Reshaping a nanobody against a DUF771 domain-containing protein

The starting design is a nanobody (VHH) that sits against a DUF771 domain-containing protein from Limosilactobacillus fermentum, using its three CDR loops and part of its framework.

Target sequence: MMNKHKKHGGNEVLIELSESDYRRIAAELQPYLGQQPGVGWLRLADARPGLFANKSPTWIRTFIFDEFPEINIESGSEEAWVMNAHGKGKATQVYVPRARKWLDDHFDEIDWDAKL

Starting nanobody: QVQLQESGGGLVQAGGSLRLSCAASGSISRIDFMGWYRQAPGKQRELVAVIPGGDINYADSVKGRFTISRDNAKNTVYLQMDSLRPEDTAVYYCNAIIGGDPDGSYWGQGTQVTVSS

Here is the predicted structure of the unmutated complex.
């Protein structure tokens, strides 16, 4: 609908909305900000086709996330690119620039034919 | 090059509060992640709170007591630490991932937090 969203009435240049004072009004806006993927991040479901050859989430967790614990953000490693690797009430997300490079570099260490 | 500068650490009594700040400066194209980790003596570094790589994430041990927030205009992340306990004693490190940067990831030098009983 909008937007590509951009312009509203002319006095909202600074504040995207329109919408705009709105943030103090509601804790409602905080969940939207906290639920949106950050720049460079995808939820696991959206990352499956481009990064994981469309393997299932269970496959990815079993044969990639569990096998390489250093990729988890919780590790503090320079190689980390996965947040909430097992979900557990929080969305699993991957940082795409690092994931792409890491998966390319480790392509032969992953058994892409593995079966659950 | 990007530099991260932490501040706000110190000595505090149990039950007290501290607020850590981490300011990023330099050639900052895009910040894709900022967060806080900590390392107590003799222990491995652990995640404390991150924002955002998506949802804000807290370690279970700090949930409800610590609040992470970010000021994008200042490229600064904050960690408000309330109801501090002696087990929160550690060096606290800021981390940022800068999109488009070949080096990718930057860490501060750390700030000591000591909580006495």
């Amino acid at each position: 609908m909008m937007n590509k969203h951009k312009k509203h009435g002319g006095n909202e240049v600074l504040i995207e909305l329109s919408e705009s004072d709105y943030r103090r009004i509601a804790a409602e806006l905080q969940p939207y900000l906290g639920q949106q993927p950050g720049v460079g991040w995808l939820r696991l479901a959206d990352a499956r086709p481009g990064l994981f050859a469309n393997k299932s989430p269970t496959w990815i967790r079993t044969f990639i996330f569990d096998e390489f614990p250093e990729i988890n953000i919780e590790s503090g490693s320079e190689e980390a690119w996965v947040m909430n690797a097992h979900g557990k009430g929080k969305a699993t997300q991957v940082y795409v620039p690092r994931a792409r490079k890491w998966l390319d570099d480790h392509f032969d260490e992953i058994d892409w034919d593995a079966k659950l | 090059q990007v530099q991260l500068q932490e501040s706000g650490g110190g000595l505090v009594q149990a039950g007290g509060s501290l607020r850590l700040s981490c300011a990023a400066s330099g050639s900052i194209s895009r910040i894709d992640f900022m967060g806080w980790y900590r390392q107590a003596p003799g222990k491995q570094r652990e995640l404390v709170a991150v924002i955002p790589g998506g949802d804000i994430n807290y370690a279970d041990s700090v949930k409800g007591r610590f609040t992470i927030s970010r000021d994008n205009a200042k490229n600064t992340v904050y960690l408000q630490m309330d109801s501090l306990r002696p087990e929160d004693t550690a060096v606290y490190y800021c981390n940022a991932i800068i999109g488009g940067d070949p080096d990718g990831s930057y860490w501060g030098q750390g700030t000591q937090v000591t909580v006495s009983s």

Every structure and outcome here is a computer prediction of binding, not a measurement. Numbering runs sequentially along each chain and follows no antibody scheme.

In the binder's CDR1, D32 hydrogen bonds to target W41 and Y95, and F33 rests on target W41 and I73. CDR2 reaches target R43, M83 and N84, while I97 in CDR3 meets target Y95 and R98. Framework residues Y37, R45, L47 and W107 cover the target's helix and loop from I73 to E78. Each mutant is made from the best design so far, called the incumbent, and compared with it.

Q: What does R to S at position 30, in CDR1, do?

A: Predicted binding is about the same. The arginine lies against target V39 and the serine has no lasting contact, so that packing seems dispensable. The starting design remains the incumbent.

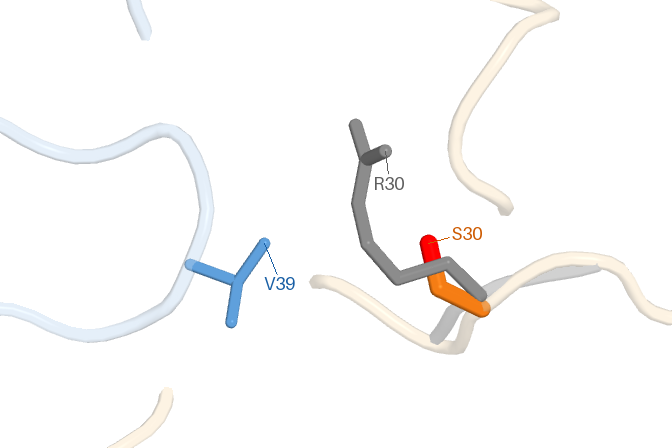
R to S at position 30 beside target V39, with the old side chain gray, the new one orange and the target blue. These views use one predicted model apiece and draw its polar contacts as dashes; the text goes by what most predictions agree on, which may be fewer bonds.

Q: How does D to M at position 55, in CDR2, fare?

A: The mutant underperforms in silico. Aspartate forms a salt bridge with target R43, whereas methionine leans on target Q35. The new packing apparently cannot replace the charge pairing.

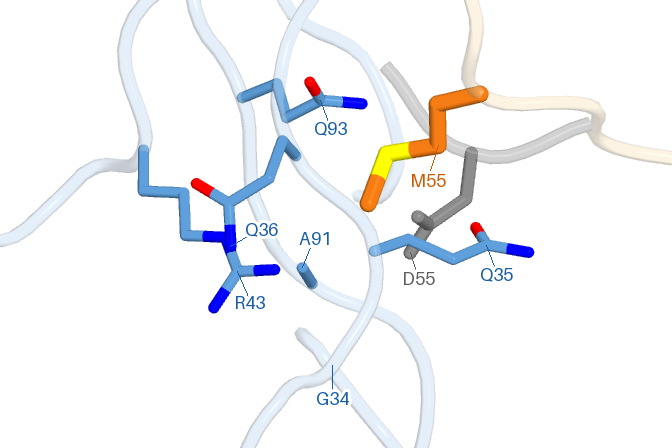
D to M at position 55, with target residues including Q35, R43 and Q93.

Q: What follows from D to E at position 32, in CDR1?

A: Predicted binding is far weaker. Aspartate bonds through its backbone to target W41, and both hydrogen bonds to and packs against target Y95. With glutamate, the nanobody cannot be placed reliably. The charge is unchanged, so the extra length is the likely problem.

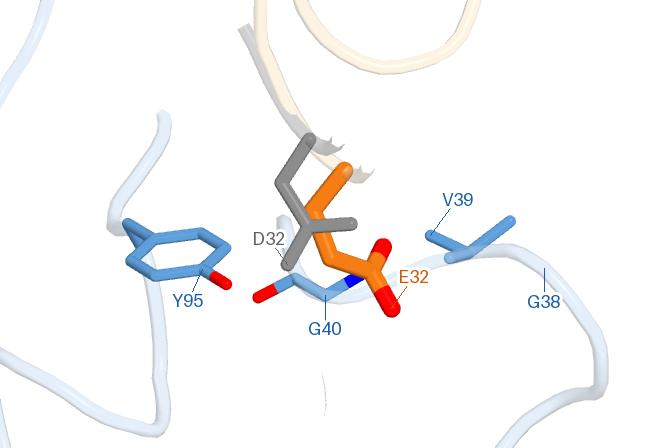
D to E at position 32, with target G38, V39, G40 and Y95.

Q: What about D to N at position 55?

A: The modelled interface deteriorates. Asparagine hydrogen bonds to the backbone of target Q36 in place of the salt bridge to R43. It has nearly aspartate's shape but, like methionine, is neutral, which suggests that the negative charge matters here.

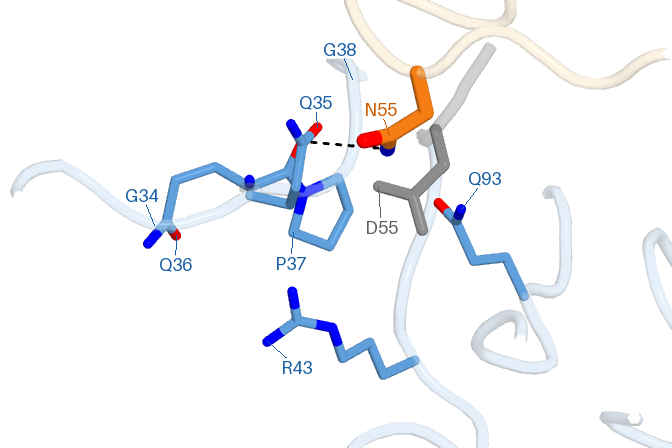
D to N at position 55, with target residues including Q36, R43 and Q93.

Q: What is the effect of S to G at position 105, in CDR3?

A: This mutant outperforms the starting design in silico and becomes the incumbent. Serine only grazes target E78 and R98, and glycine grazes R98 alone. Such faint contacts do not explain the gain, though glycine's flexibility may help the loop settle.

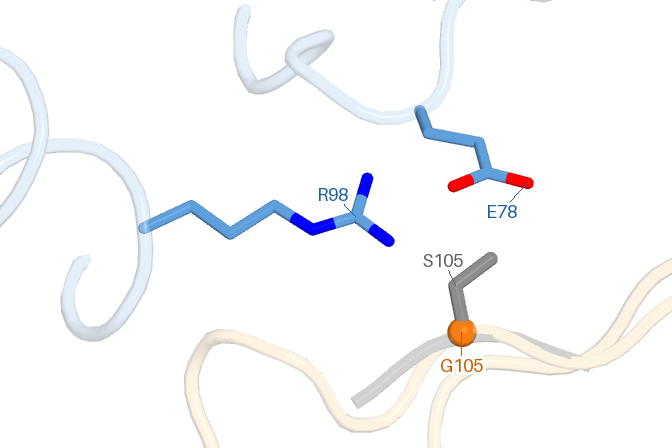
S to G at position 105, with target E78 and R98.

Q: How does P to L at position 52, in CDR2, fare?

A: Predicted binding is stronger, and the substitution is carried forward. Proline packs against target W41 and M83, with a backbone hydrogen bond to W41. Leucine gives up that bond, keeps the packing and also reaches target Q93.

The nanobody shifts as well. Binder D32 leaves target W41 and Y95 to rest on G38 and bond to the backbone of V39, while binder I97 gains contact with target W41. The benefit may come from fuller nonpolar cover of this tryptophan, from the new seating, or from both.

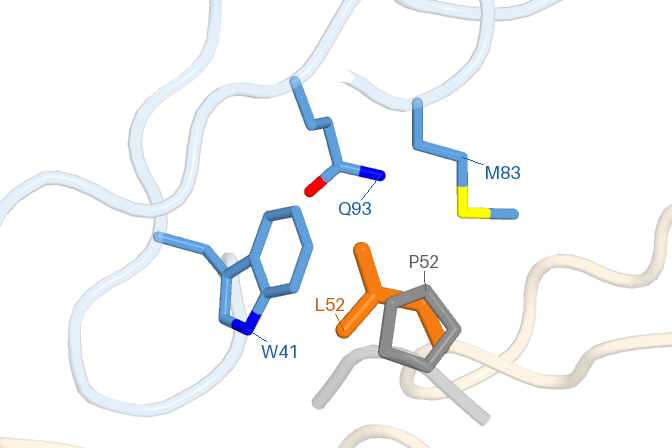
P to L at position 52, with target W41, M83 and Q93.

Q: What does N to L at position 57, in CDR2, do?

A: The modelled interface improves, so L57 joins L52 and G105 in the incumbent. Before the change, asparagine touches target M83 and hydrogen bonds to N84 and K90. Leucine trades all of this for packing against target E74, perhaps along the glutamate's nonpolar stem. The lost bonds may have been worth little, since water competes for such partners.

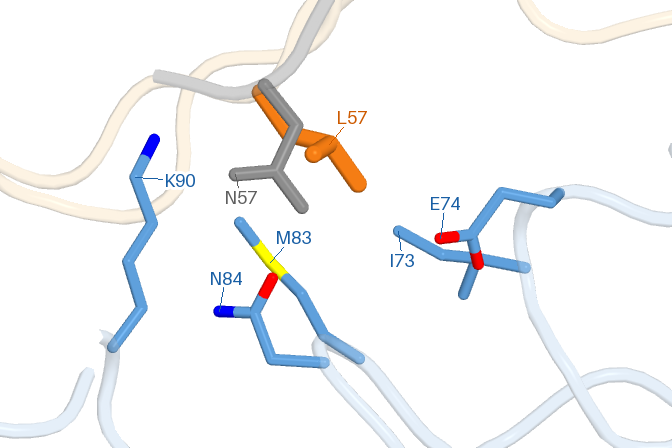
N to L at position 57, with target I73, E74, M83, N84 and K90.

Q: What happens with I to L at position 97, in CDR3?

A: The mutant is expected to be a weaker binder. Isoleucine lies against target W41 and Y95, while leucine lies against Y95 and R98. Binder G104 gains a backbone bond to target Y95, but binder D32 loses its hold on target G38 and V39. Isoleucine's branching seems to suit the aromatic pair better.

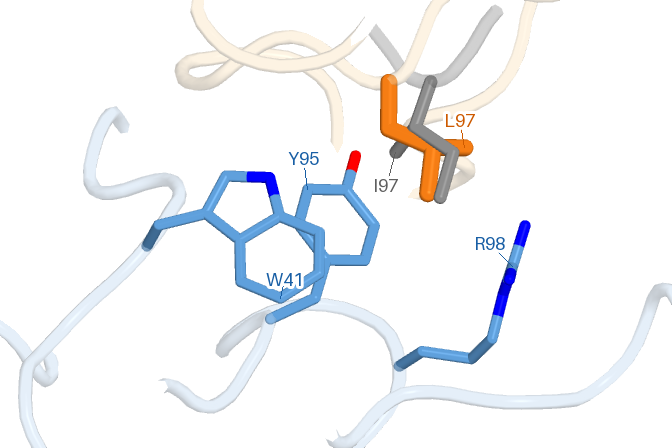
I to L at position 97, with target W41, Y95 and R98.

Q: What about L to F at position 52?

A: The modelled interface deteriorates sharply. Phenylalanine meets the same target residues, W41, M83 and Q93. However, binder D32 moves from target G38 and V39 back to W41 and Y95, and binder I98 loses its backbone bond to target Y95. The bulky ring probably prevents the seating that leucine allows.

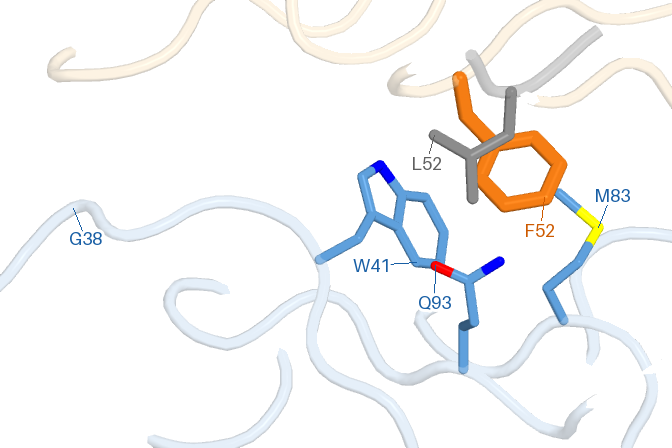
L to F at position 52, with target G38, W41, M83 and Q93.

Q: And L to K at position 52?

A: Predicted binding is much weaker. Leucine's packing on target W41, M83 and Q93 gives way to a complex with no dependable arrangement. A charged amine is plausibly costly to bury in this largely nonpolar patch.

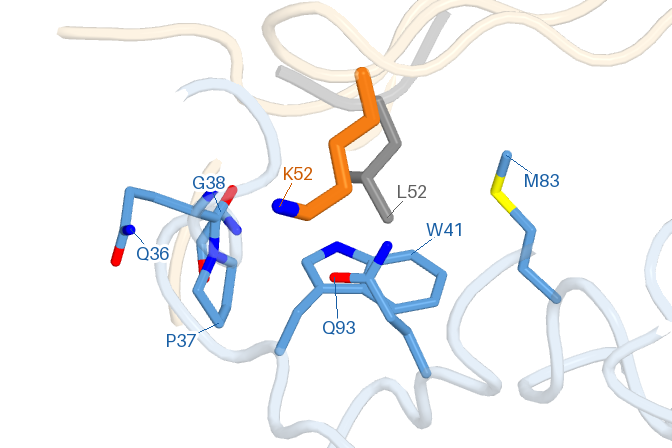
L to K at position 52, overlaid on the incumbent's pose, with target residues including W41, M83 and Q93.

Q: What comes of I to P at position 56, in CDR2?

A: It underperforms by a wide margin in silico. The isoleucine backbone hydrogen bonds to target K90, whereas the mutant's placement is uncertain. Proline has no amide hydrogen and restricts the backbone, and either feature could disturb this stretch.

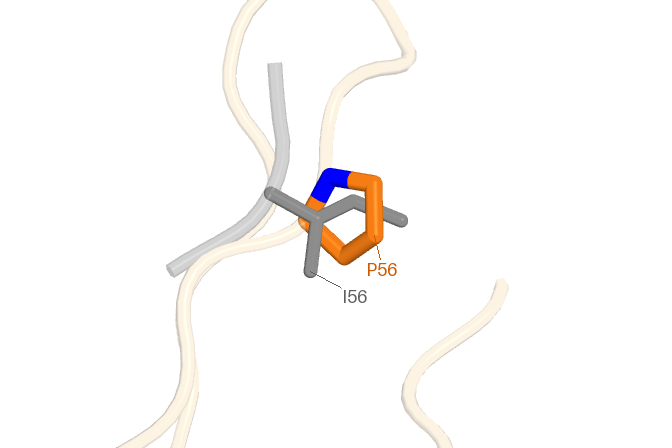
I to P at position 56, overlaid on the incumbent's pose, with no target residue near enough to draw.

Q: How does D to L at position 101, in CDR3, fare?

A: The modelled interface holds about level, and the incumbent keeps D101. Both residues bond to target Y95 through the backbone, which may be why such a different side chain is tolerated.

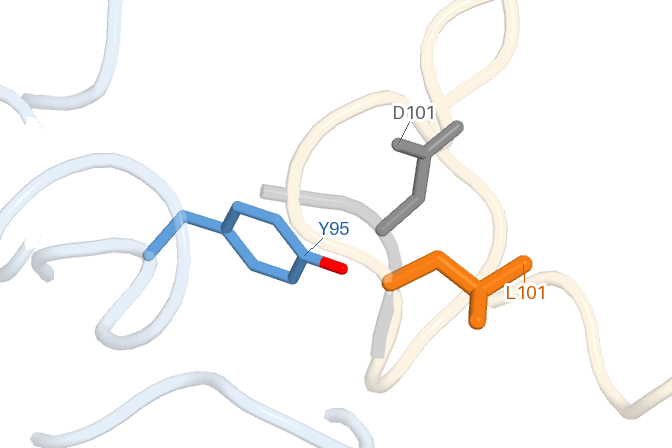
D to L at position 101, with target Y95.

Q: And D to N at position 101?

A: This mutant is expected to be a far weaker binder. The incumbent has its backbone bond to target Y95, but the mutant yields no trustworthy binding geometry. Lost charge alone cannot be the reason, because leucine is also neutral. The contacts leave this result unexplained.

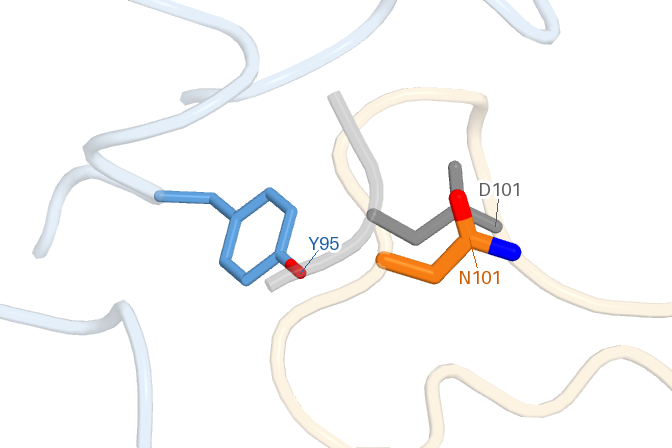
D to N at position 101, with target Y95.

Q: What does P to V at position 102, in CDR3, do?

A: The modelled interface deteriorates greatly. Proline rests on P97 in a target helix, and valine touches both P97 and target K101. Elsewhere, binder L52 loses target Q93, and binder D32 returns from target G38 and V39 to W41 and Y95. Proline's rigidity may hold CDR3 in a shape that supports the incumbent's seating.

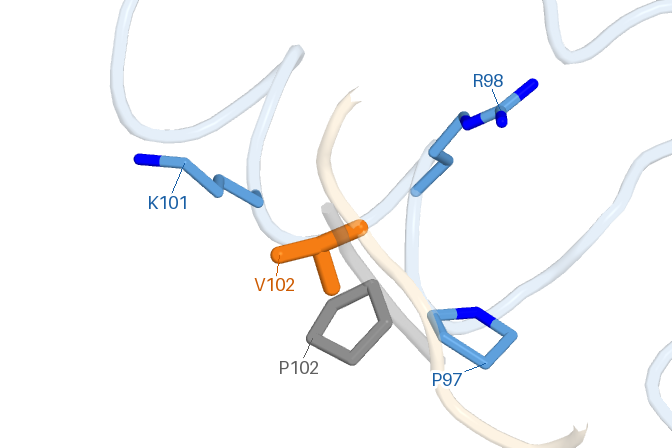
P to V at position 102, with target P97, R98 and K101.

Q: What is the effect of G to V at position 104, in CDR3?

A: Predicted binding becomes far weaker. Glycine only brushes target R98, and with valine the nanobody finds no clear position. The loop may need glycine's small size or its wider range of backbone angles.

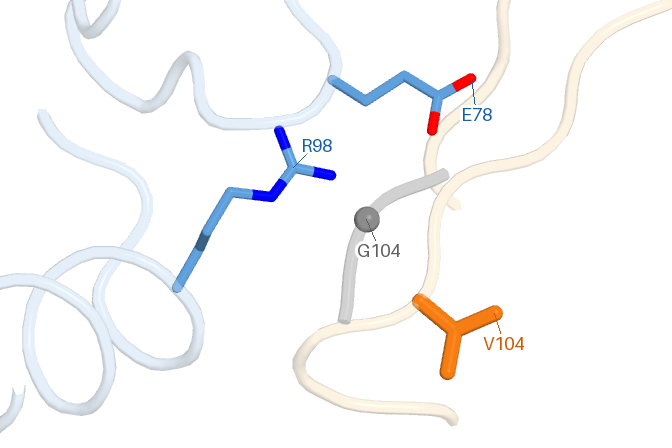
G to V at position 104, overlaid on the incumbent's pose, with target E78 and R98.

Q: What about P to D at position 102?

A: The mutant heavily underperforms in silico. Proline's contact with target P97 is replaced by an arrangement too uncertain to interpret. Since nonpolar valine also fares poorly, loss of the ring is a likelier common cause than charge.

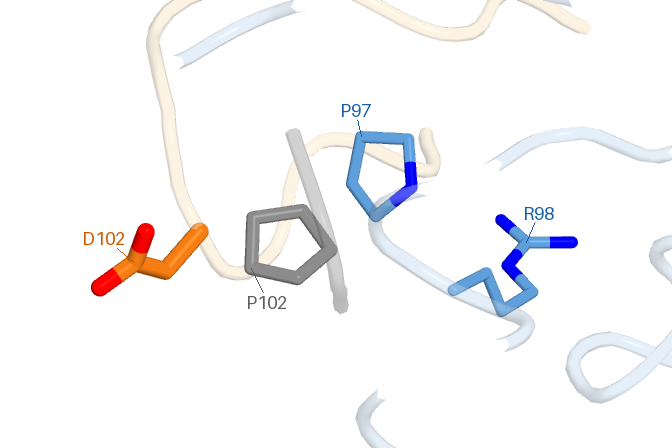
P to D at position 102, with target P97 and R98.

Q: What happens with V to Y at position 50, in CDR2?

A: A much weaker binder is expected. Valine just skims target I73 and M83, and the tyrosine mutant has no convincing docked position. Light contact need not mean spare room, and the ring is probably too large.

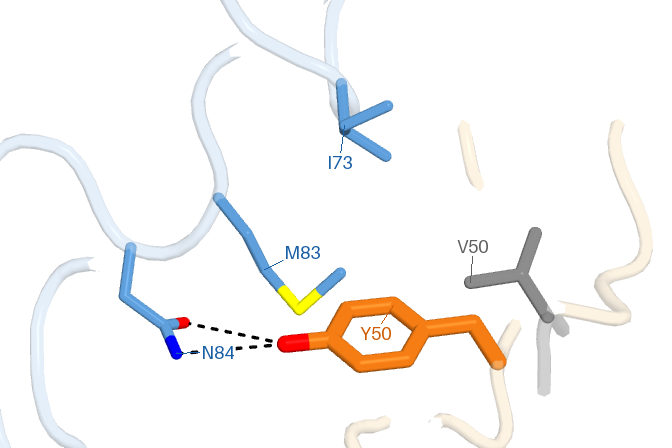
V to Y at position 50, with target I73, M83 and N84.

The best design overall carries P to L at position 52, N to L at position 57 and S to G at position 105. Its interface is modelled with confidence, and its predicted binding is far stronger than the starting design's.

Final nanobody: QVQLQESGGGLVQAGGSLRLSCAASGSISRIDFMGWYRQAPGKQRELVAVILGGDILYADSVKGRFTISRDNAKNTVYLQMDSLRPEDTAVYYCNAIIGGDPDGGYWGQGTQVTVSS

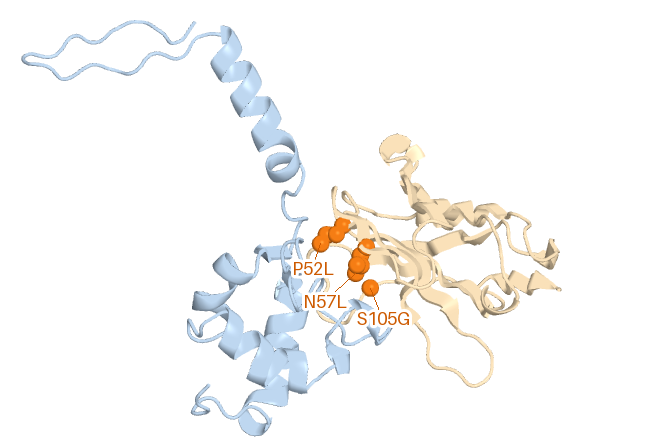
The whole final complex, with the target pale blue, the binder pale orange and the side chains that differ from the start as orange spheres.

Against this target, the predictions favor medium-sized aliphatic side chains: leucine at binder position 52 on target W41, M83 and Q93, isoleucine at 97 on target W41 and Y95, and leucine at 57 on target E74. They also favor aspartate at binder positions 32 and 55, although both are tested only before the shift in seating, and D55 ends up hydrogen bonded to target Q93. Binder F33, Y37, R45, L47 and W107 contact target W41 and the stretch from I73 to E78, but are never varied.

In CDR3, the backbone of I98, G100 and D101 bonds to target Y95, and the predictions favor proline at 102 with glycine at 104 and 105. They disfavor aromatic rings at binder positions 50 and 52, lysine at 52, proline at 56 and neutral replacements at 55. Even conservative substitutions, such as glutamate at 32, leucine at 97 and asparagine at 101, weaken predicted binding.